The site on this target asks a nanobody to satisfy two kinds of chemistry at once. Strands offer a greasy, partly aromatic surface edged with small polar side chains, while the neighbouring loops carry acidic and amide groups around a proline. A binder has to cover the first without stranding the polar groups of the second. The target is a putative glycosyl-group transferase from Euphorbiaceae, and the chain shown may be only one domain of it. Structures and outcomes here are all computed; nothing has been measured.

Target sequence: MAASIPFISALFLLTLISQGHCQCDNVSNFIISQSQTGQKIANKTEWNVTIKNDCLCTRGEIKLDCTGFQNAENTDPSVLKVIGNECLINNGGVLHGFESFSFTYAWYTQFQFKAKDSSVECS
Starting nanobody: EVQLVESGGGVVQPGGSLRLSCVASRILVSLHNMAWYRQTPGNQRDWLATILTDGGTMYADSVKGRFTVSRDNAKNTVYLQMNSLRPEDTALYYCRDNPWNYWGQGTLVTVSS

Computed backbone of the complex, before any changes:
């Protein structure tokens, strides 16, 4: 009877591995973090924002909710493009599994970004 | 770690031309959007031009028609061709790796008569 426990445990582990990396949707599994760069632009604090795709699937056309976002820098539109209340990052380019993308902005206060949309390709 | 090294700056008369180079290591310039910025004495970096992974280019209005960004994938190098230079183009010029936010140390361009 002792041999059945290791076999059951290995089967459960394989099942968990195969299921754990296919659960991201168009807004889930983005980790957004910020830190001050240490620079000021026209007396406004500059922030470095990092967005990590915490999913095995490739994400593209990544959009953030940018309602109320303000920025004193002349930012490259292929890095961060504000369109109405959305920001398109990376010119709509993809982040492969577990890749990160970074941009900076400068303002009087820290802005809280959240993911609003993306495409997801798991194959 | 990623390293970007700009070169090609110098002193040039108004109306002159320069070509800047940005040699990259530990990234492939073919796989990252790459950009040029400049910084004037006011310590603000202004975006100038971007070359996208698909070969598309984008320019700030202030340099459109005078500057051209390009790359040579075999040499892992991005270029900025600057024509019809004006005194207001005097600045420290940087290249940037857009996905990972790495910057070079810059190359100085001085446009004076």
């Amino acid at each position: 009877m002792a041999a059945s426990i290791p076999f059951i445990s290995a089967l459960f582990l394989l099942t968990l591995i195969s299921q754990g990396h296919c659960q991201c949707d168009n807004v889930s599994n983005f980790i957004i973090s910020q830190s001050q760069t240490g620079q000021k632009i026209a007396n406004k604090t500059e922030w470095n924002v990092t967005i990590k795709n915490d999913c095995l699937c490739t994400r593209g056309e990544i959009k953030l909710d940018c309602t109320g976002f303000q920025n004193a820098e002349n930012t490259d539109p292929s890095v961060l493009k504000v369109i109405g209340n959305e920001c398109l990052i990376n010119n709509g380019g993809v982040l492969h599994g577990f890749e990160s993308f970074s941009f900076t902005y400068a303002w009087y206060t820290q802005f809280q970004f959240k993911a609003k949309d993306s495409s997801v390709e798991c194959s | 770690e990623v390293q970007l090294v700009e070169s090609g700056g110098g002193v040039v008369q108004p109306g002159g031309s320069l070509r800047l180079s940005c040699v990259a290591s530990r990234i492939l310039v073919s796989l990252h959007n790459m950009a040029w910025y400049r910084q004037t004495p006011g310590n603000q970096r202004d975006w100038l031009a971007t070359i996208l992974t698909d070969g598309g280019t984008m320019y700030a209005d202030s340099v459109k028609g005078r500057f051209t960004v390009s790359r040579d994938n075999a040499k892992n190098t991005v270029y900025l061709q600057m024509n019809s230079l004006r005194p207001e183009d005097t600045a420290l010029y940087y290249c940037r790796d857009n996905p990972w936010n790495y910057w070079g140390q810059g190359t100085l361009v001085t446009v004076s008569s």

Residues are numbered sequentially along each chain. At the start, the binder's framework Trp47 hydrogen-bonds to target Asp76 and packs against Asp76 and Pro77. Thr50 (CDR2) and Asn98 (CDR3) also hydrogen-bond to Asp76, and Met58 covers Pro77. Framework Gln44 rests on target Ile41, and Arg45 forms a salt bridge with Glu46. In CDR3, Pro99 pairs backbone to backbone with Ser102, and Asn101 hydrogen-bonds to Asn48. This nanobody is the first parent sequence; a change is carried forward only when it improves the prediction.

Trial 1 combines Leu52Tyr in CDR2 with Pro99Thr in CDR3. Leu52 lightly touches target Ser78 and Asn91; Pro99 has its backbone pairing with Ser102. The modelled interface deteriorates sharply, and the parent sequence stays. No reliable placement emerges, so the new contacts are unknown. Tyrosine's extra bulk may be hard to fit, but the two changes cannot be separated.

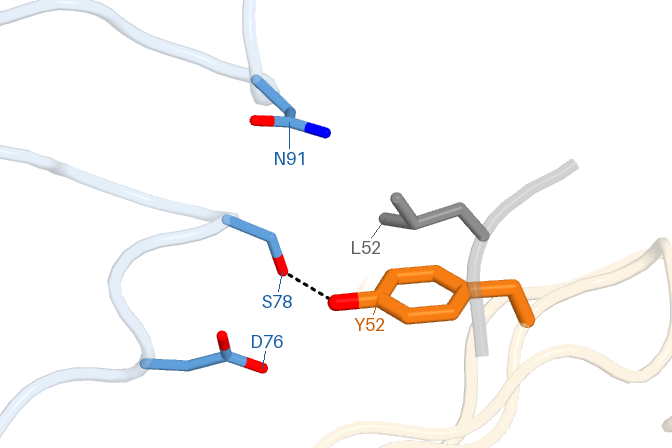
The change Leu52Tyr near target Asp76, Ser78 and Asn91, with the old side chain gray, the new one orange and the target's residues blue. Dashes in these pictures mark polar contacts in a single prediction; a bond that most other predictions lack is treated as absent in the text.

Trial 2 pairs Thr50Val with Arg96His. Thr50 hydrogen-bonds to target Asp76, while Arg96, in CDR3, grazes Val79, Ser102 and Phe103. Together the changes are predicted to weaken binding greatly, so the parent sequence is kept. The model finds no dependable pose. Valine cannot hydrogen-bond through its side chain, which probably leaves Asp76 less well satisfied, though Arg96His may share the blame.

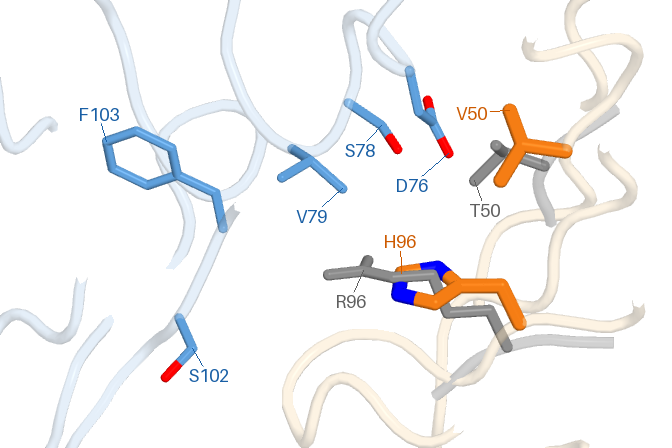
Thr50Val and Arg96His, drawn with target Asp76, Ser78, Val79, Ser102 and Phe103.

Trial 3 makes one change, Asn98Leu. The asparagine hydrogen-bonds to target Asp76 and packs on Val79. With leucine the modelled interface falls far below that of the parent sequence, which remains in place. The complex is not placed with any certainty. A likely reason is that leucine sets a nonpolar side chain beside an acid.

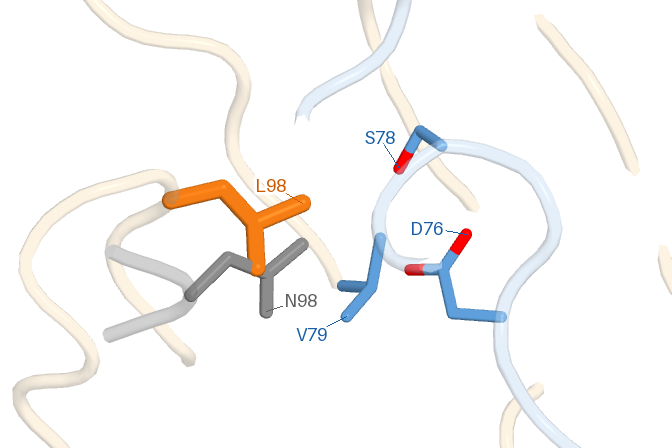
Asn98Leu beside target Asp76, Ser78 and Val79.

Trial 4 tests Arg96Phe alone. Arg96 makes only light contact with target Val79, Ser102 and Phe103. Binding is predicted to weaken greatly, and the parent sequence is unchanged. Again the pose is uncertain. The change trades a charged side chain for an aromatic one, but such slight contacts do not explain so large a loss.

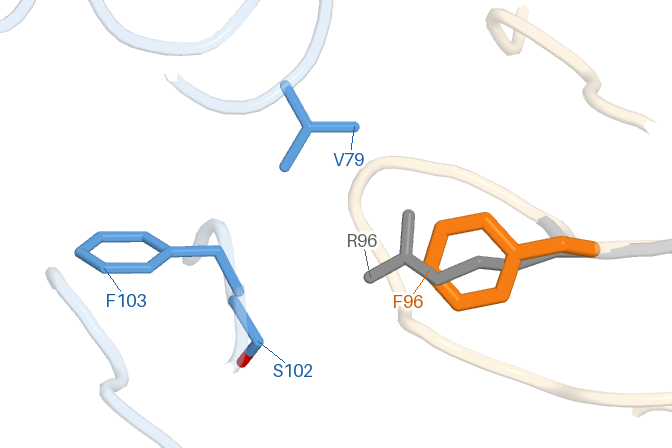
Arg96Phe laid onto the earlier design's pose, with target Val79, Ser102 and Phe103.

Trial 5 returns to position 50 with Thr50Arg, again replacing the hydrogen bond to target Asp76. On charge alone, arginine beside an aspartate looks attractive. Yet the modelled interface deteriorates sharply, and the parent sequence holds. No trustworthy arrangement results. Arginine is much larger than threonine, and its size may outweigh the favourable charge.

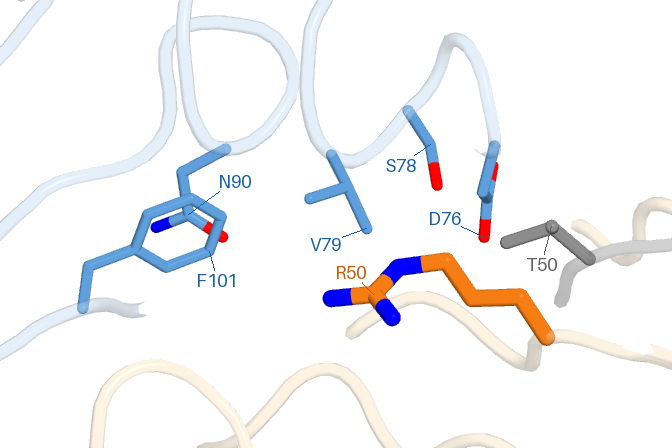
Thr50Arg near target Asp76, Ser78, Val79, Asn90 and Phe101.

Trial 6 joins Ala35Val in CDR1 to Trp100Phe in CDR3. Ala35 brushes target Asp76, and Trp100 brushes Ser100. The pair is predicted to weaken binding, plainly though less drastically than the changes before it, and is not carried forward. The model leaves the new contacts unresolved. Valine adds nonpolar bulk near an acid, a possible cost, but the pairing hides which change matters.

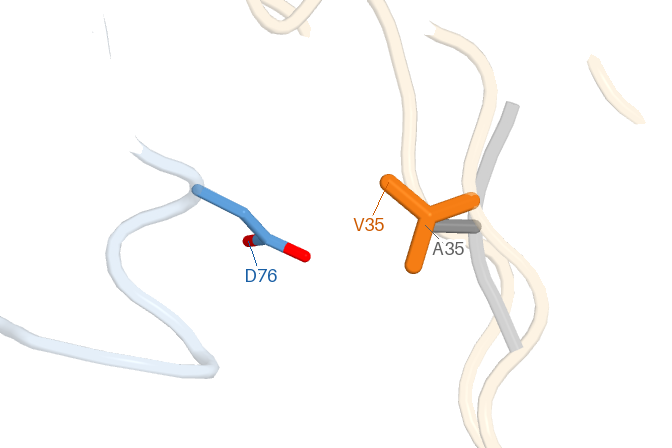
Ala35Val beside target Asp76.

Trial 7 introduces two acids, Asn33Asp in CDR1 and Trp100Asp in CDR3. Asn33 lightly touches target Ser78 and Asn90; Trp100 touches Ser100. The modelled interface suffers a large loss, and the parent sequence stands. No firm pose is available. Added negative charge on a surface that already contains Asp76 and Glu99 may be unfavourable, but neither change is tested alone.

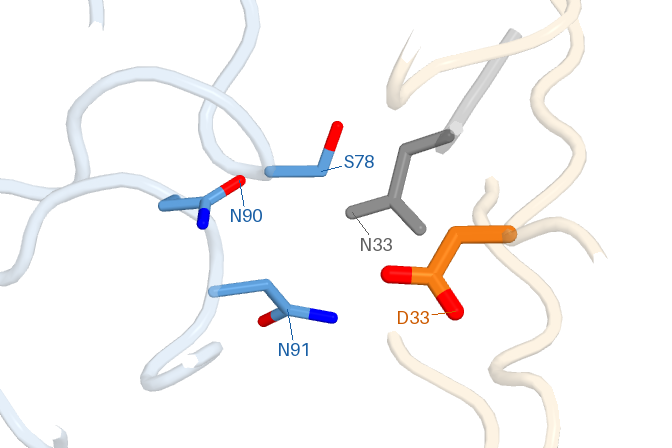
Asn33Asp with target Ser78, Asn90 and Asn91.

Trial 8 shrinks two CDR3 side chains at once, Asn98Gly and Trp100Asn. Asn98 hydrogen-bonds to target Asp76 and packs on Val79; Trp100 only grazes Ser100. This time the modelled interface improves, and the double variant becomes the parent sequence. Gly98 now merely grazes Val79, and Asn100 has no steady contact. Thr50 gains packing on Asp76, while Gln44 loses Ile41 and Trp47 loses its hydrogen bond to Asp76. On balance these contacts do not explain the gain, nor can it be assigned to either change.

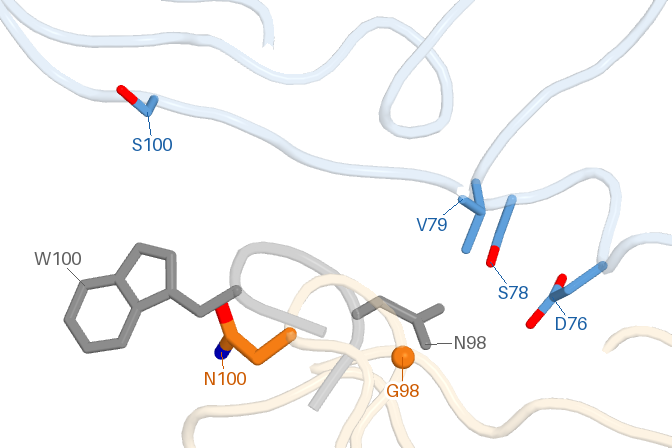
Asn98Gly and Trp100Asn near target Asp76, Ser78, Val79 and Ser100.

Trial 9 places Leu52Ser and Met58Leu in CDR2 of the new parent sequence. Leu52 lightly meets target Ser78 and Asn91; Met58 packs on Pro77 and Ser78. Binding is predicted to weaken greatly, so both changes are dropped. Their contacts cannot be read with confidence. Serine is smaller and more polar than leucine, which may cost nonpolar cover, but Met58Leu could contribute too.

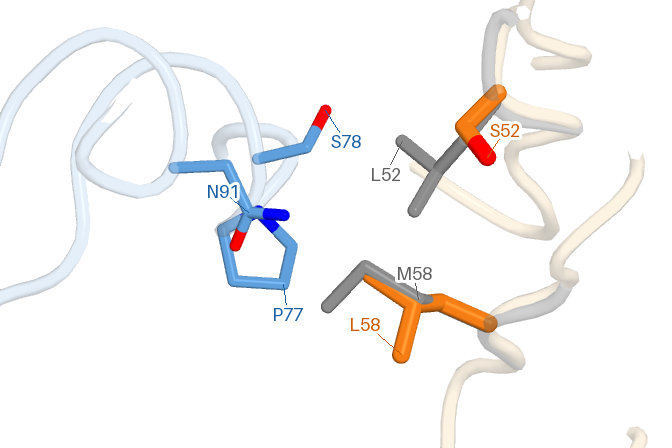
Met58Leu and Leu52Ser laid onto the earlier design's pose, with target Pro77, Ser78 and Asn91.

Trial 10 combines Ala35Gly with Leu52Gln. Ala35 brushes target Asp76, and Leu52 still touches Ser78 and Asn91. The result is another severe predicted loss, leaving the parent sequence as it was. The new pose is unclear. Glutamine replaces a nonpolar side chain with a polar one, a plausible penalty, but the effect of Ala35Gly is not isolated.

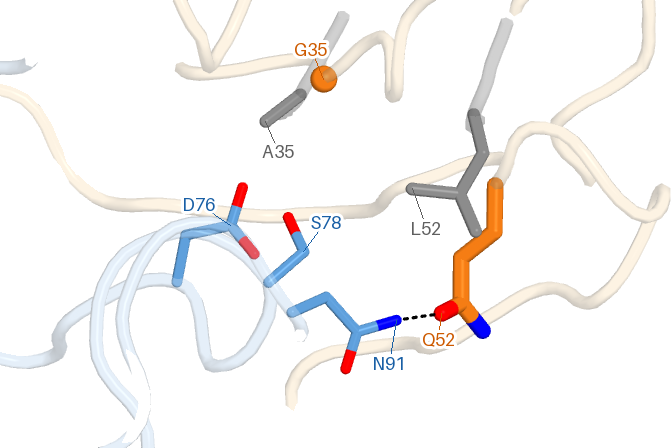
Leu52Gln and Ala35Gly near target Asp76, Ser78 and Asn91.

Trial 11 trims two side chains, Thr50Gly and Pro99Ala. Thr50 hydrogen-bonds to and packs on target Asp76; Pro99 now packs on Phe101. The modelled interface deteriorates sharply, and the parent sequence is retained. No settled pose appears. Glycine has no side chain with which to hold Asp76, and alanine offers less surface to Phe101, so either change could be costly.

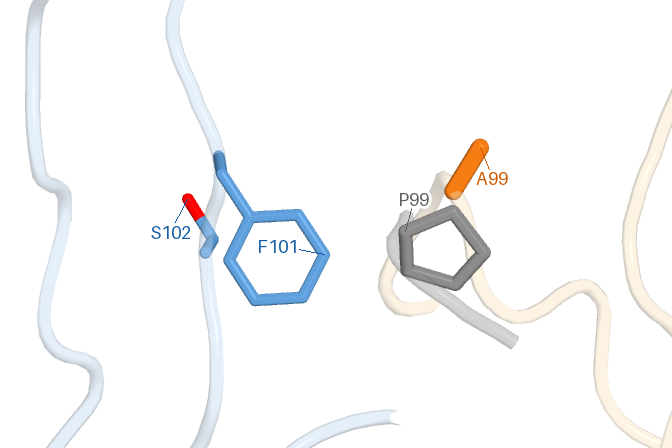
Pro99Ala laid onto the earlier design's pose, with target Phe101 and Ser102.

Trial 12 brings Pro99Phe together with Asn101Pro. Pro99 packs on target Phe101, and Asn101 hydrogen-bonds to Asn48. The modelled interface is essentially unchanged, so the parent sequence stays. Phe99 packs on Asn90 and Phe101, and Pro101 on Ser102. Trp47 regains its hydrogen bond to Asp76, but Thr50 loses its packing there. Proline's side chain cannot replace the lost hydrogen bond to Asn48, which may offset the new aromatic contact.

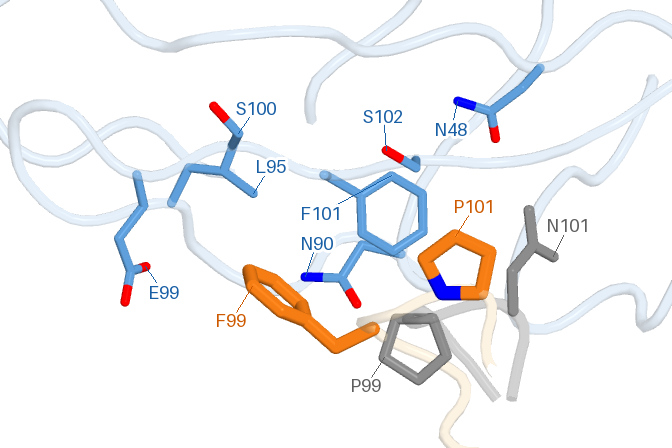
Pro99Phe and Asn101Pro with target Asn48, Asn90, Leu95, Glu99, Ser100, Phe101 and Ser102.

Trial 13 makes the single change Thr50Lys, where threonine hydrogen-bonds to and packs on target Asp76. Binding is predicted to weaken greatly, and the parent sequence remains. The placement is not reliable. As with arginine, a positive charge near Asp76 does not rescue the design; the long side chain may simply be too large here.

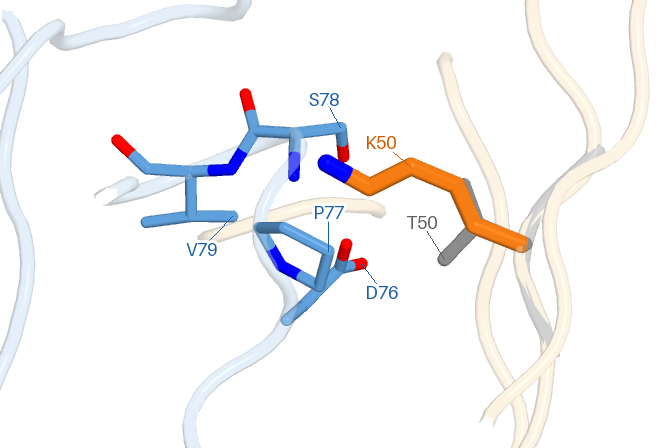
Thr50Lys laid onto the earlier design's pose, with target Asp76, Pro77, Ser78 and Val79.

Trial 14 pairs Asn33His with Thr50Asn. Asn33 grazes target Ser78, and Thr50 keeps its hydrogen bond and packing on Asp76. The modelled interface is plainly worse, though not drastically so, and the parent sequence is kept. Here the contacts are visible: His33 lightly touches Ser78, Asn90 and Asn91, while Asn50 packs on Asp76 and hydrogen-bonds to both Asp76 and Ser78. Arg45 gains a salt bridge with Glu46, but Met58 loses Pro77. That lost nonpolar contact may contribute; extra polar contacts do not guarantee a better prediction.

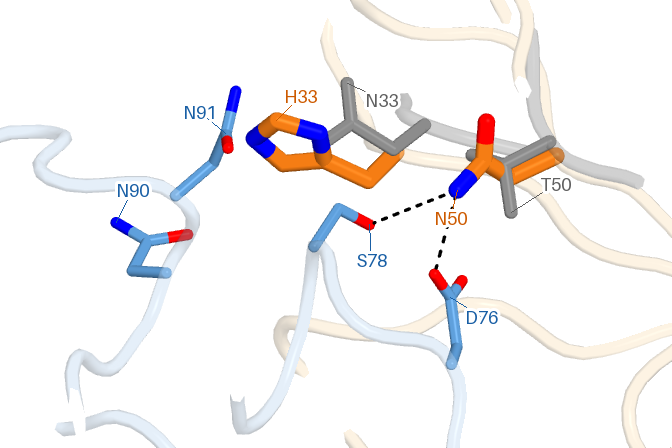
Thr50Asn and Asn33His near target Asp76, Ser78, Asn90 and Asn91.

Trial 15 tests Pro99Phe without a change at position 101. Pro99 packs on target Phe101. The variant is predicted to strengthen binding and becomes the parent sequence. Phe99 packs on Asn90, Leu95, Glu99 and Phe101. Gln44 regains Ile41 and hydrogen-bonds to the backbone of Asn74, and Trp47 regains its hydrogen bond to Asp76, although Thr50 loses its packing there. The larger aromatic side chain probably covers more of the nonpolar surface. Comparison with trial 12 suggests that Asn101Pro cancels this benefit.

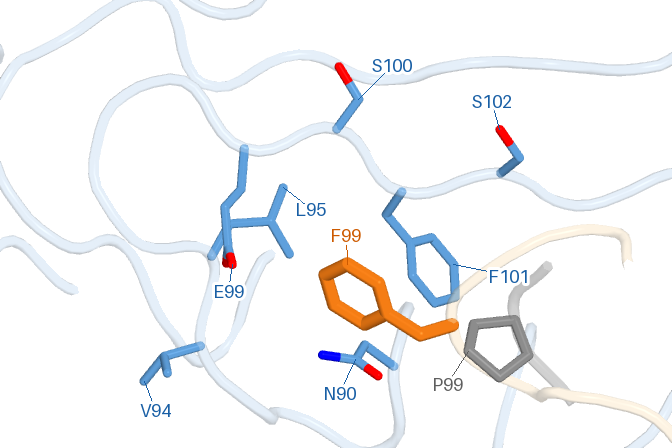
Pro99Phe with target Asn90, Val94, Leu95, Glu99, Ser100, Phe101 and Ser102.

Trial 16 combines His32Arg in CDR1 with Asn101Gly in CDR3. His32 has no steady contact with the target, while Asn101 hydrogen-bonds to Asn48. The modelled interface improves again, and the pair is carried forward. Neither Arg32 nor Gly101 makes a steady contact, but the Asn100 side chain now hydrogen-bonds to the backbone of target Ser100. Glycine's small size may ease that arrangement, though the share owed to each change is unknown.

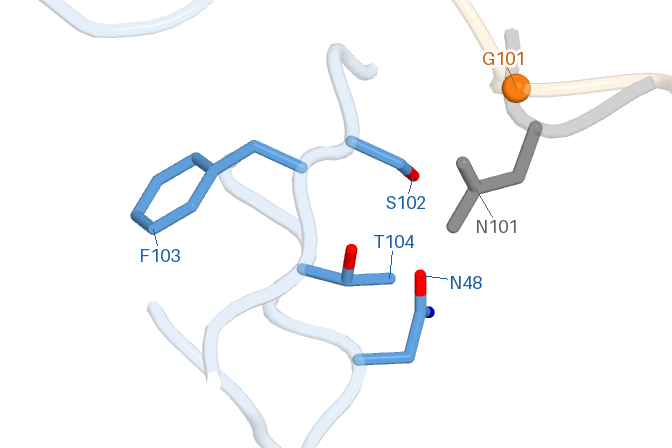
Asn101Gly near target Asn48, Ser102, Phe103 and Thr104.

The last parent sequence is the overall best, with a predicted interface far better than that of the starting nanobody. It carries His32Arg, Asn98Gly, Pro99Phe, Trp100Asn and Asn101Gly.

Final nanobody: EVQLVESGGGVVQPGGSLRLSCVASRILVSLRNMAWYRQTPGNQRDWLATILTDGGTMYADSVKGRFTVSRDNAKNTVYLQMNSLRPEDTALYYCRDGFNGYWGQGTLVTVSS

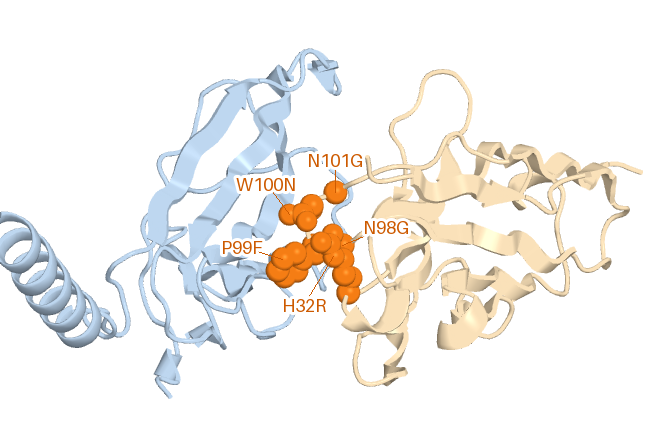
The whole final complex, with the target pale blue, the binder pale orange and the side chains that differ from the start shown as orange spheres.

For this target, the predictions favor a broad aromatic side chain at binder position 99. Phe99 improves the model when introduced alone, and in the final complex it packs on target Asn90, Leu95, Glu99 and Phe101. The smaller threonine and alanine appear only in poorly ranked pairs.

Around Asp76, they favor keeping the compact, hydrogen-bonding Thr50. Arginine and lysine each fail alone despite their charge; valine, glycine and asparagine also do worse, but always beside a second change. Trp47 shares the contact with Asp76, Met58 covers Pro77, and Gln44 reaches Ile41 and the loop from Ala72 to Asn74, where Asp46 also hydrogen-bonds to Asn74.

Elsewhere in CDR3, leucine at 98 and phenylalanine at 96 are best avoided, since each is predicted to be very harmful alone. Gly98 and Asn100 succeed together, as do Arg32 and Gly101, so their separate merits remain open. Proline at 101 looks unhelpful beside Phe99. Leu52 is worth keeping for now: tyrosine, serine and glutamine all accompany large predicted losses, though never as single changes.